A designed minibinder against bacterial hypoxanthine phosphoribosyltransferase

A tyrosine stands on one helix of bacterial hypoxanthine phosphoribosyltransferase, a purine salvage enzyme and the target here. With a nearby valine and leucine it forms a nonpolar strip, bordered by polar side chains and charged loops. All structures and binding outcomes described here are computed predictions, and none comes from an assay.

Target sequence: MSELVMRPLIPAAKLAERIATLGAEITRDYKGRKVTLIGVLKGSFVFLADLARAIDLECEIEFIGVSSYEGMHSTGQVRIQTDLTKDMEGQDIILVEDIIDTGTTIDYLSQVFALRKPRSLKVCSLLSKPEAHKTKLTIHYTGFEISKEFVVGYGLDYNGLYRNLPDLMQVVS

Starting binder, 70 residues: GFGNLTARQRRGYRYFREGLARLRRLRRQPGARSPEMRRRIRNLARAIESLIFHYFDAAMRRELLRELRQ

In silico complex, binder last:
Amino acid sequence: MSELVMRPLIPAAKLAERIATLGAEITRDYKGRKVTLIGVLKGSFVFLADLARAIDLECEIEFIGVSSYEGMHSTGQVRIQTDLTKDMEGQDIILVEDIIDTGTTIDYLSQVFALRKPRSLKVCSLLSKPEAHKTKLTIHYTGFEISKEFVVGYGLDYNGLYRNLPDLMQVVS
Amino acid sequence: GFGNLTARQRRGYRYFREGLARLRRLRRQPGARSPEMRRRIRNLARAIESLIFHYFDAAMRRELLRELRQ
Repeated sequence: MSELVMRPLIPAAKLAERIATLGAEITRDYKGRKVTLIGVLKGSFVFLADLARAIDLECEIEFIGVSSYEGMHSTGQVRIQTDLTKDMEGQDIILVEDIIDTGTTIDYLSQVFALRKPRSLKVCSLLSKPEAHKTKLTIHYTGFEISKEFVVGYGLDYNGLYRNLPDLMQVVS
Repeated sequence: GFGNLTARQRRGYRYFREGLARLRRLRRQPGARSPEMRRRIRNLARAIESLIFHYFDAAMRRELLRELRQ
């Protein structure tokens, strides 16, 4: 009965074009080095897959799983439920997110991984909502900046659905 | 004292010691009660807790968590 009403926001062709540019930037910045991409599940899985294929370097792929802090929806706090299985000391790390709105999750994860002594640690996000940021944060690679739009598709979900849509879609109802 | 730590656990213990020292320094700084600094301290403490769970077994976790809270 009540289905989401949505319209295209960023079509697949524009996503591919931008991701190629991001991959070239990372390739240039890390020339001669291996990079390790750490995707934050689940939303980043589509973006990370396409980004990794756009990077012309030796590239390792890792994922972490996070969840809401138990019973604390209003805080936006997360904890790591599925952590890495390999050592990251001395590695060049890029944390990969689908969207950064308040920045609280990526700020926390950055602190978690910094304690594990990587050689470098940077943040890449497909989408950023700079007007929603609540922390001082640096996003080193940003796909697109958006405003207040609620977005699904290309890995992003609503109630676990729509992740498989090829476009980023704005929810209008 | 912990007995037969693996190489991985010894690395984790080093990270724990460095993180804990950093946390205690932040707590002693002027302005540590500001909202921004309180969030940083809280997040660092949670990050150290995550490190404890990642590198150590249940018995070691209990001891390290107790030390973290001191």

The strip consists of target Y108, V112 and L115. The binder's second helix lies along it, using L44, R46, A47, S50 and L51, while H54 reaches target D83 and R116. On the binder's first helix, R11, R14 and E18 form salt bridges with target D87, E89 and K117 respectively, and Y15 hydrogen-bonds to E89. Each step changes the baseline, the best design so far.

Taken alone, the A47W variant may well bind about as tightly as the starting design. Alanine rests against target Q111 and V112, whereas tryptophan spreads over I80, Y108, L109 and V112. The binder shifts, however, and several polar links to the D87 and E89 loop are lost or rearranged, perhaps cancelling the gain. The baseline stays.

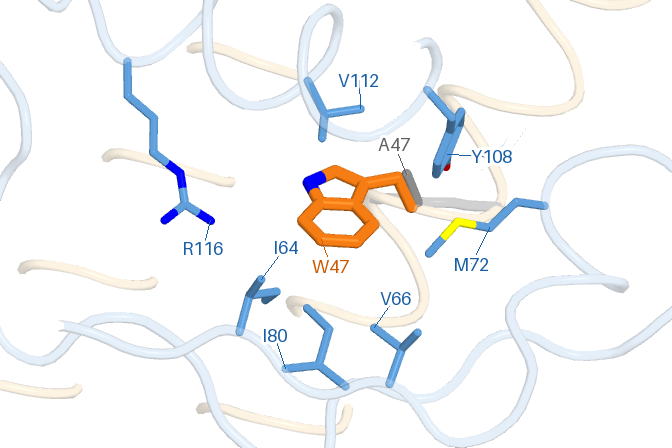
A47W near target I80, Y108 and V112, with the old binder laid onto the new pose, the old side chain gray, the new one orange and target residues blue. Throughout, dashed lines are the polar contacts of just the one model drawn; the text follows the consensus of the predictions, so the two can differ.

The S34D/E36A/R40H variant, modelled with the target, is seemingly a stronger binder. R40 only grazes target Q111, but histidine packs against it and hydrogen-bonds to both Q111 and D107. A36 gains a contact with target T135, while position 34 stays clear of the target. The histidine is a plausible contributor, though the changes are not separated. This becomes the baseline.

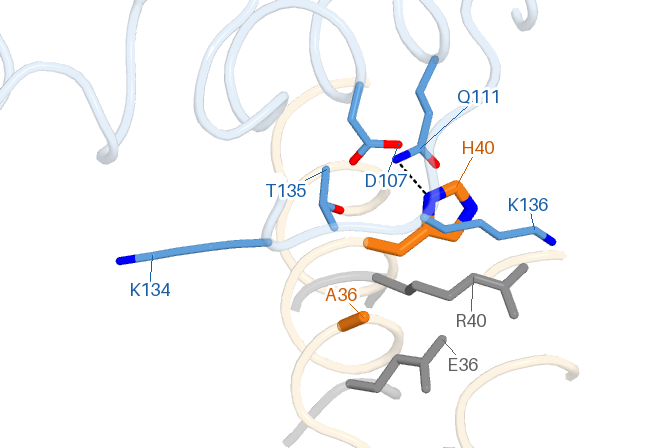
R40H and E36A with target D107, Q111, K134 and T135.

Introducing R11Y sharply lowers predicted affinity. The salt bridge to target D87 gives way to a glancing contact, and binder Y15 stops packing against E89. A rigid ring may fit poorly beside this acidic loop and disturb its neighbor. The change is dropped.

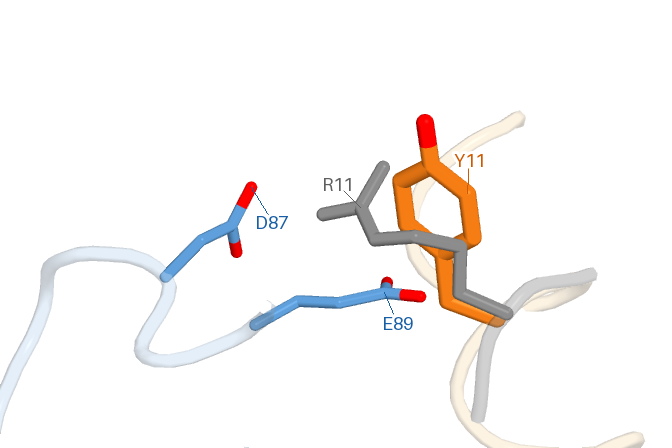
R11Y beside target D87 and E89.

The E18L/N43S/L51M variant may well bind far less tightly than the baseline. N43 hydrogen-bonds to target D107 and the T104 backbone and leans on Y108, whereas the shorter serine scarcely reaches the surface. L18 touches target K117 without a salt bridge, and M51 still meets L115. The lost polar bonds may be responsible, and the set is discarded.

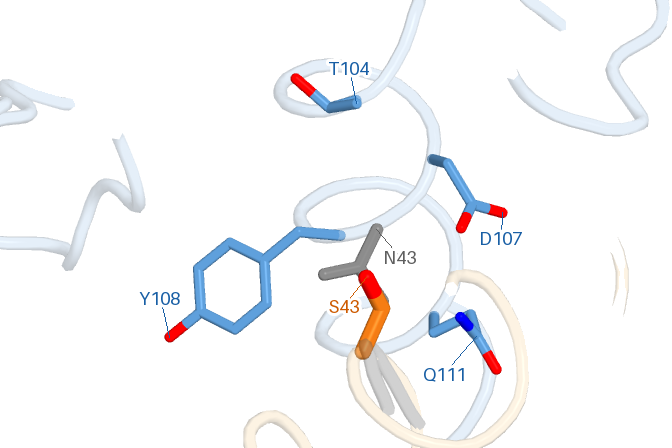
N43S among target T104, D107, Y108 and Q111.

Modelled in the complex, E18A/L44Y/I48L appears to be a much weaker binder. Y44 and L48 both pack against target L115, but binder Y15 loses its packing there and on E89. Alanine gives up the K117 salt bridge, and binder R14 loses its bridge to E89. The added bulk may displace the first helix. The baseline stands.

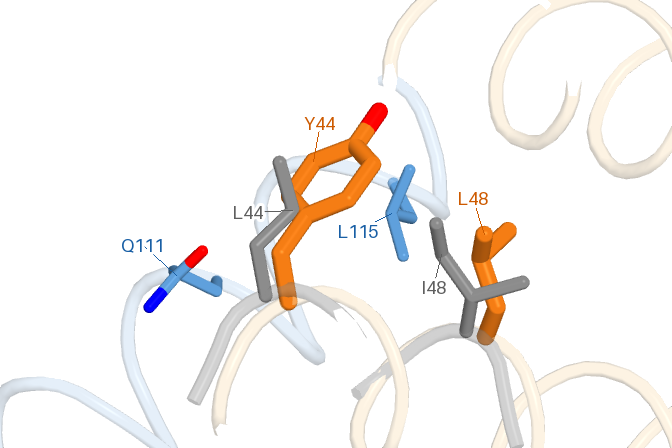
L44Y and I48L next to target Q111 and L115.

Introducing L51N greatly raises predicted affinity. Leucine simply packs against target L115, while asparagine hydrogen-bonds to R116 and the V112 backbone. Binder L44 regains contact with L115, and Y15 adds a bond to the R116 backbone. A small amide apparently suits the polar groups here and lets neighboring residues settle against the target. The change is carried forward.

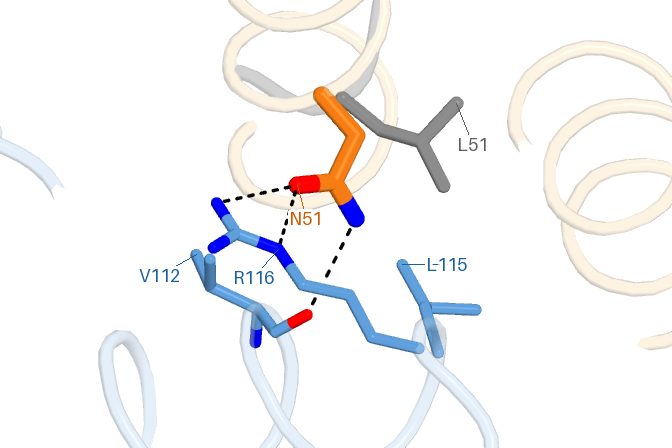
L51N with target V112, L115 and R116.

Taken alone, L44R may well bind far less tightly. Leucine covers target Q111 and L115, but arginine only brushes Q111. Binder R39 also lets go of K134, and H40 loses its bond to D107. A long, charged side chain seems a poor substitute on this largely nonpolar patch, and leucine is kept.

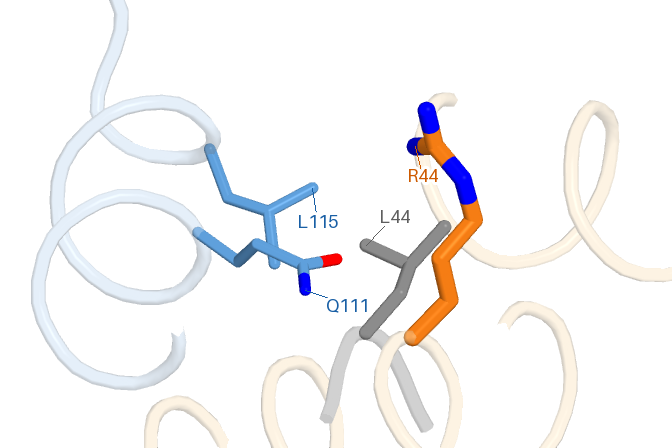
L44R near target Q111 and L115.

The Y15V/A36P/L44A variant is, in the model, a much weaker binder. No reliable binding arrangement emerges, so contacts cannot explain the result. The changes remove the ring that spans target E89, L115, R116 and K117, shorten the side chain covering Q111 and L115, and put proline in a helix. Any could matter, and none is retained.

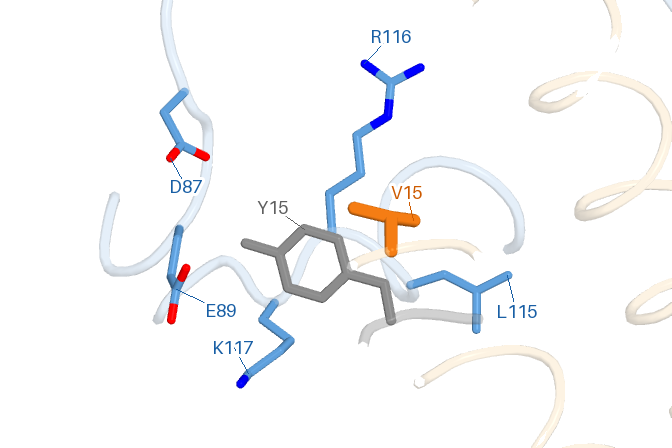
Y15V with target E89, L115, R116 and K117.

Introducing R39I/R46L raises predicted affinity. L46 keeps the packing against target Q77 and Y108, giving up a bond to the V78 backbone but removing a positive charge close to R79. I39 still rests on K134 without the former hydrogen bond, and binder R42 gains a bond to Q77. Relief of repulsion is a reasonable, though unisolated, explanation. The pair joins the baseline.

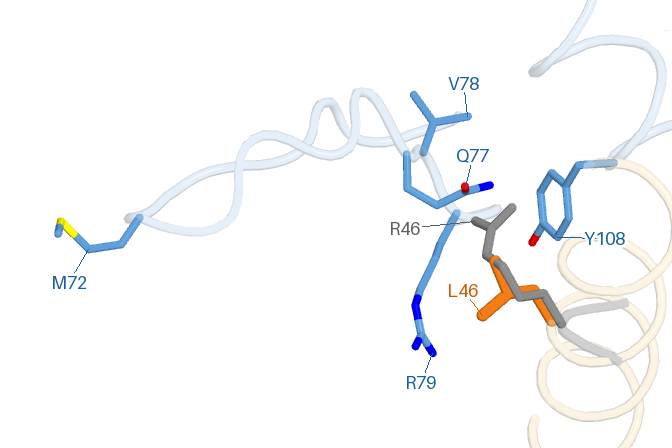
R46L beside target Q77, V78, R79 and Y108.

The H40N/N43Y/L44E variant may well bind much less tightly. N40 hardly meets target Q111, Y43 replaces hydrogen bonds to Q77, T104 and D107 with packing on the last two, and E44 abandons L115. Binder A36 and I39 also leave the target's K134 and T135 loop, suggesting that this end of the helix loosens. The baseline is unchanged.

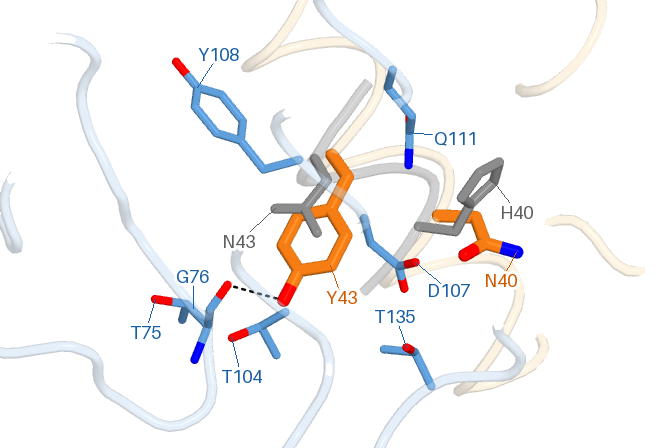
N43Y and H40N with target T104, D107, Y108 and Q111.

In the modelled complex, N43R/L44V is seemingly a far weaker binder. R43 forms a salt bridge with target D107 but forfeits the links to Q77, T104 and Y108. Valine falls short of L115, and binder A36, I39 and H40 lose contacts too. The new charge pair apparently cannot compensate for a poorer fit, and both changes are dropped.

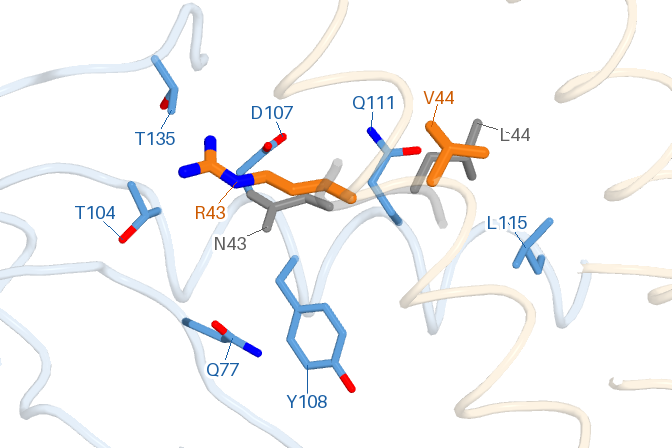
N43R and L44V near target Q77, D107, Q111 and L115.

Introducing R11N/Y15K lowers predicted affinity. N11 trades the target D87 salt bridge for a hydrogen bond to E89. K15 pairs with both acids, but lacks the tyrosine's packing on E89 and L115, and binder R14 loses its E89 bridge. Charge pairing may be worth less here than a broad ring. The baseline is retained.

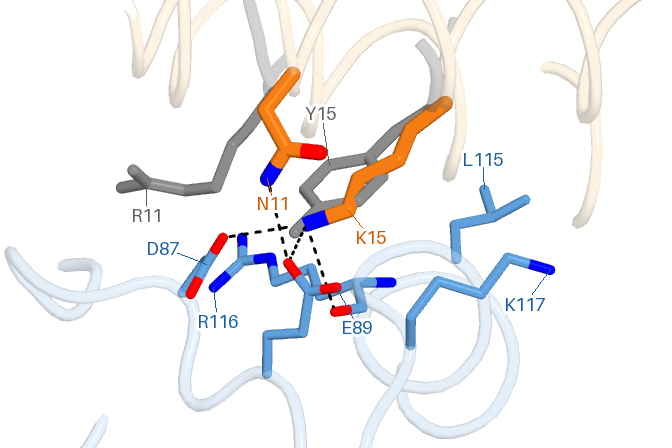
Y15K and R11N with target D87, E89, L115 and R116.

Taken alone, R11N may well bind as tightly as the baseline, which stays. The target D87 salt bridge disappears and asparagine merely skims E89. That bridge therefore seems dispensable, pointing to Y15K as the likelier liability in the previous step.

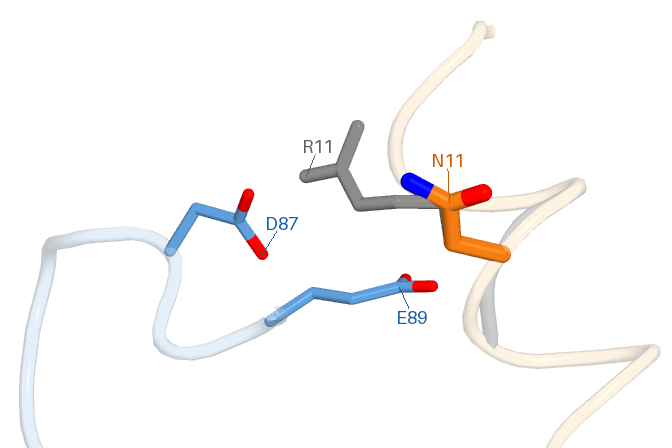
R11N beside target D87 and E89.

The E18D/L46I variant, as modelled, seems no different as a binder. Aspartate preserves the salt bridge to target K117, and isoleucine keeps the packing on Q77 and Y108 while also touching R79. Both conserve the existing chemistry, and neither is adopted.

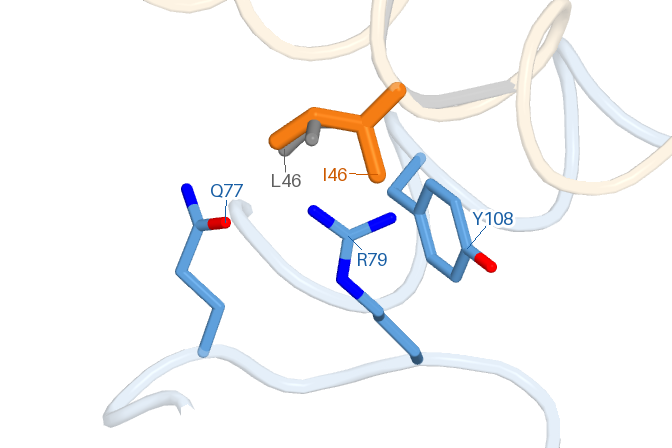
L46I with target Q77, R79 and Y108.

Introducing L44Y by itself lowers predicted affinity. Like leucine, tyrosine contacts target Q111 and L115, but binder Y15 again loses its packing on E89 and L115, and R14 its salt bridge. The larger ring probably interferes with the seating of the first helix. Leucine remains.

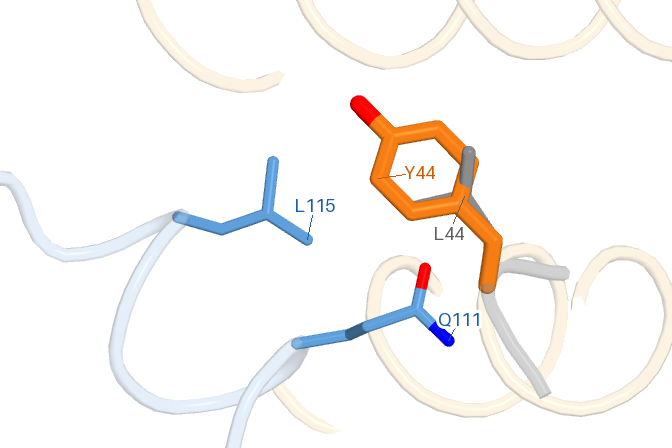
L44Y against target Q111 and L115.

On its own, R11A may well bind about as tightly as the baseline, and it is not taken up. Alanine makes no lasting contact with the target, so the D87 salt bridge again looks optional. The penalty for R11Y, seen on an earlier baseline, more likely reflects the ring than the missing charge.

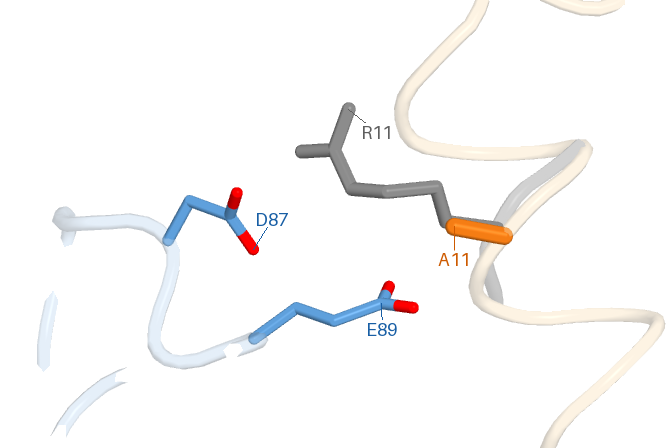
R11A near target D87 and E89.

The best design overall carries S34D/E36A/R39I/R40H/R46L/L51N. It is predicted to bind far more strongly than the starting design, with a confidently modelled interface.

Final binder: GFGNLTARQRRGYRYFREGLARLRRLRRQPGARDPAMRIHIRNLALAIESNIFHYFDAAMRRELLRELRQ

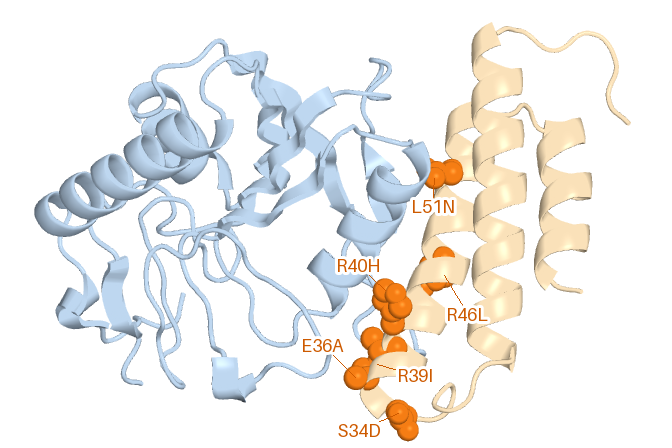
The final complex, with the target pale blue, the binder pale orange and side chains that differ from the start as orange spheres.

Against this target, the predictions favor closely fitted nonpolar packing combined with compact hydrogen-bonding side chains. The clearest evidence is for asparagine at binder position 51, facing target R116 and the V112 backbone, and leucine at 44, covering Q111 and L115. Combined changes also support H40 and N43 around target D107, tyrosine at 15 between E89 and L115, an acid at 18 opposite K117, and leucine or isoleucine at 46 against Y108.

The predictions disfavor arginine or tyrosine at binder position 44, tyrosine at 11 and, less certainly, a positive charge near target R79. Extra bulk at 47 brings no predicted gain, and the salt bridge from 11 can be spared. A new contact appears most useful when it leaves the neighboring ones in place.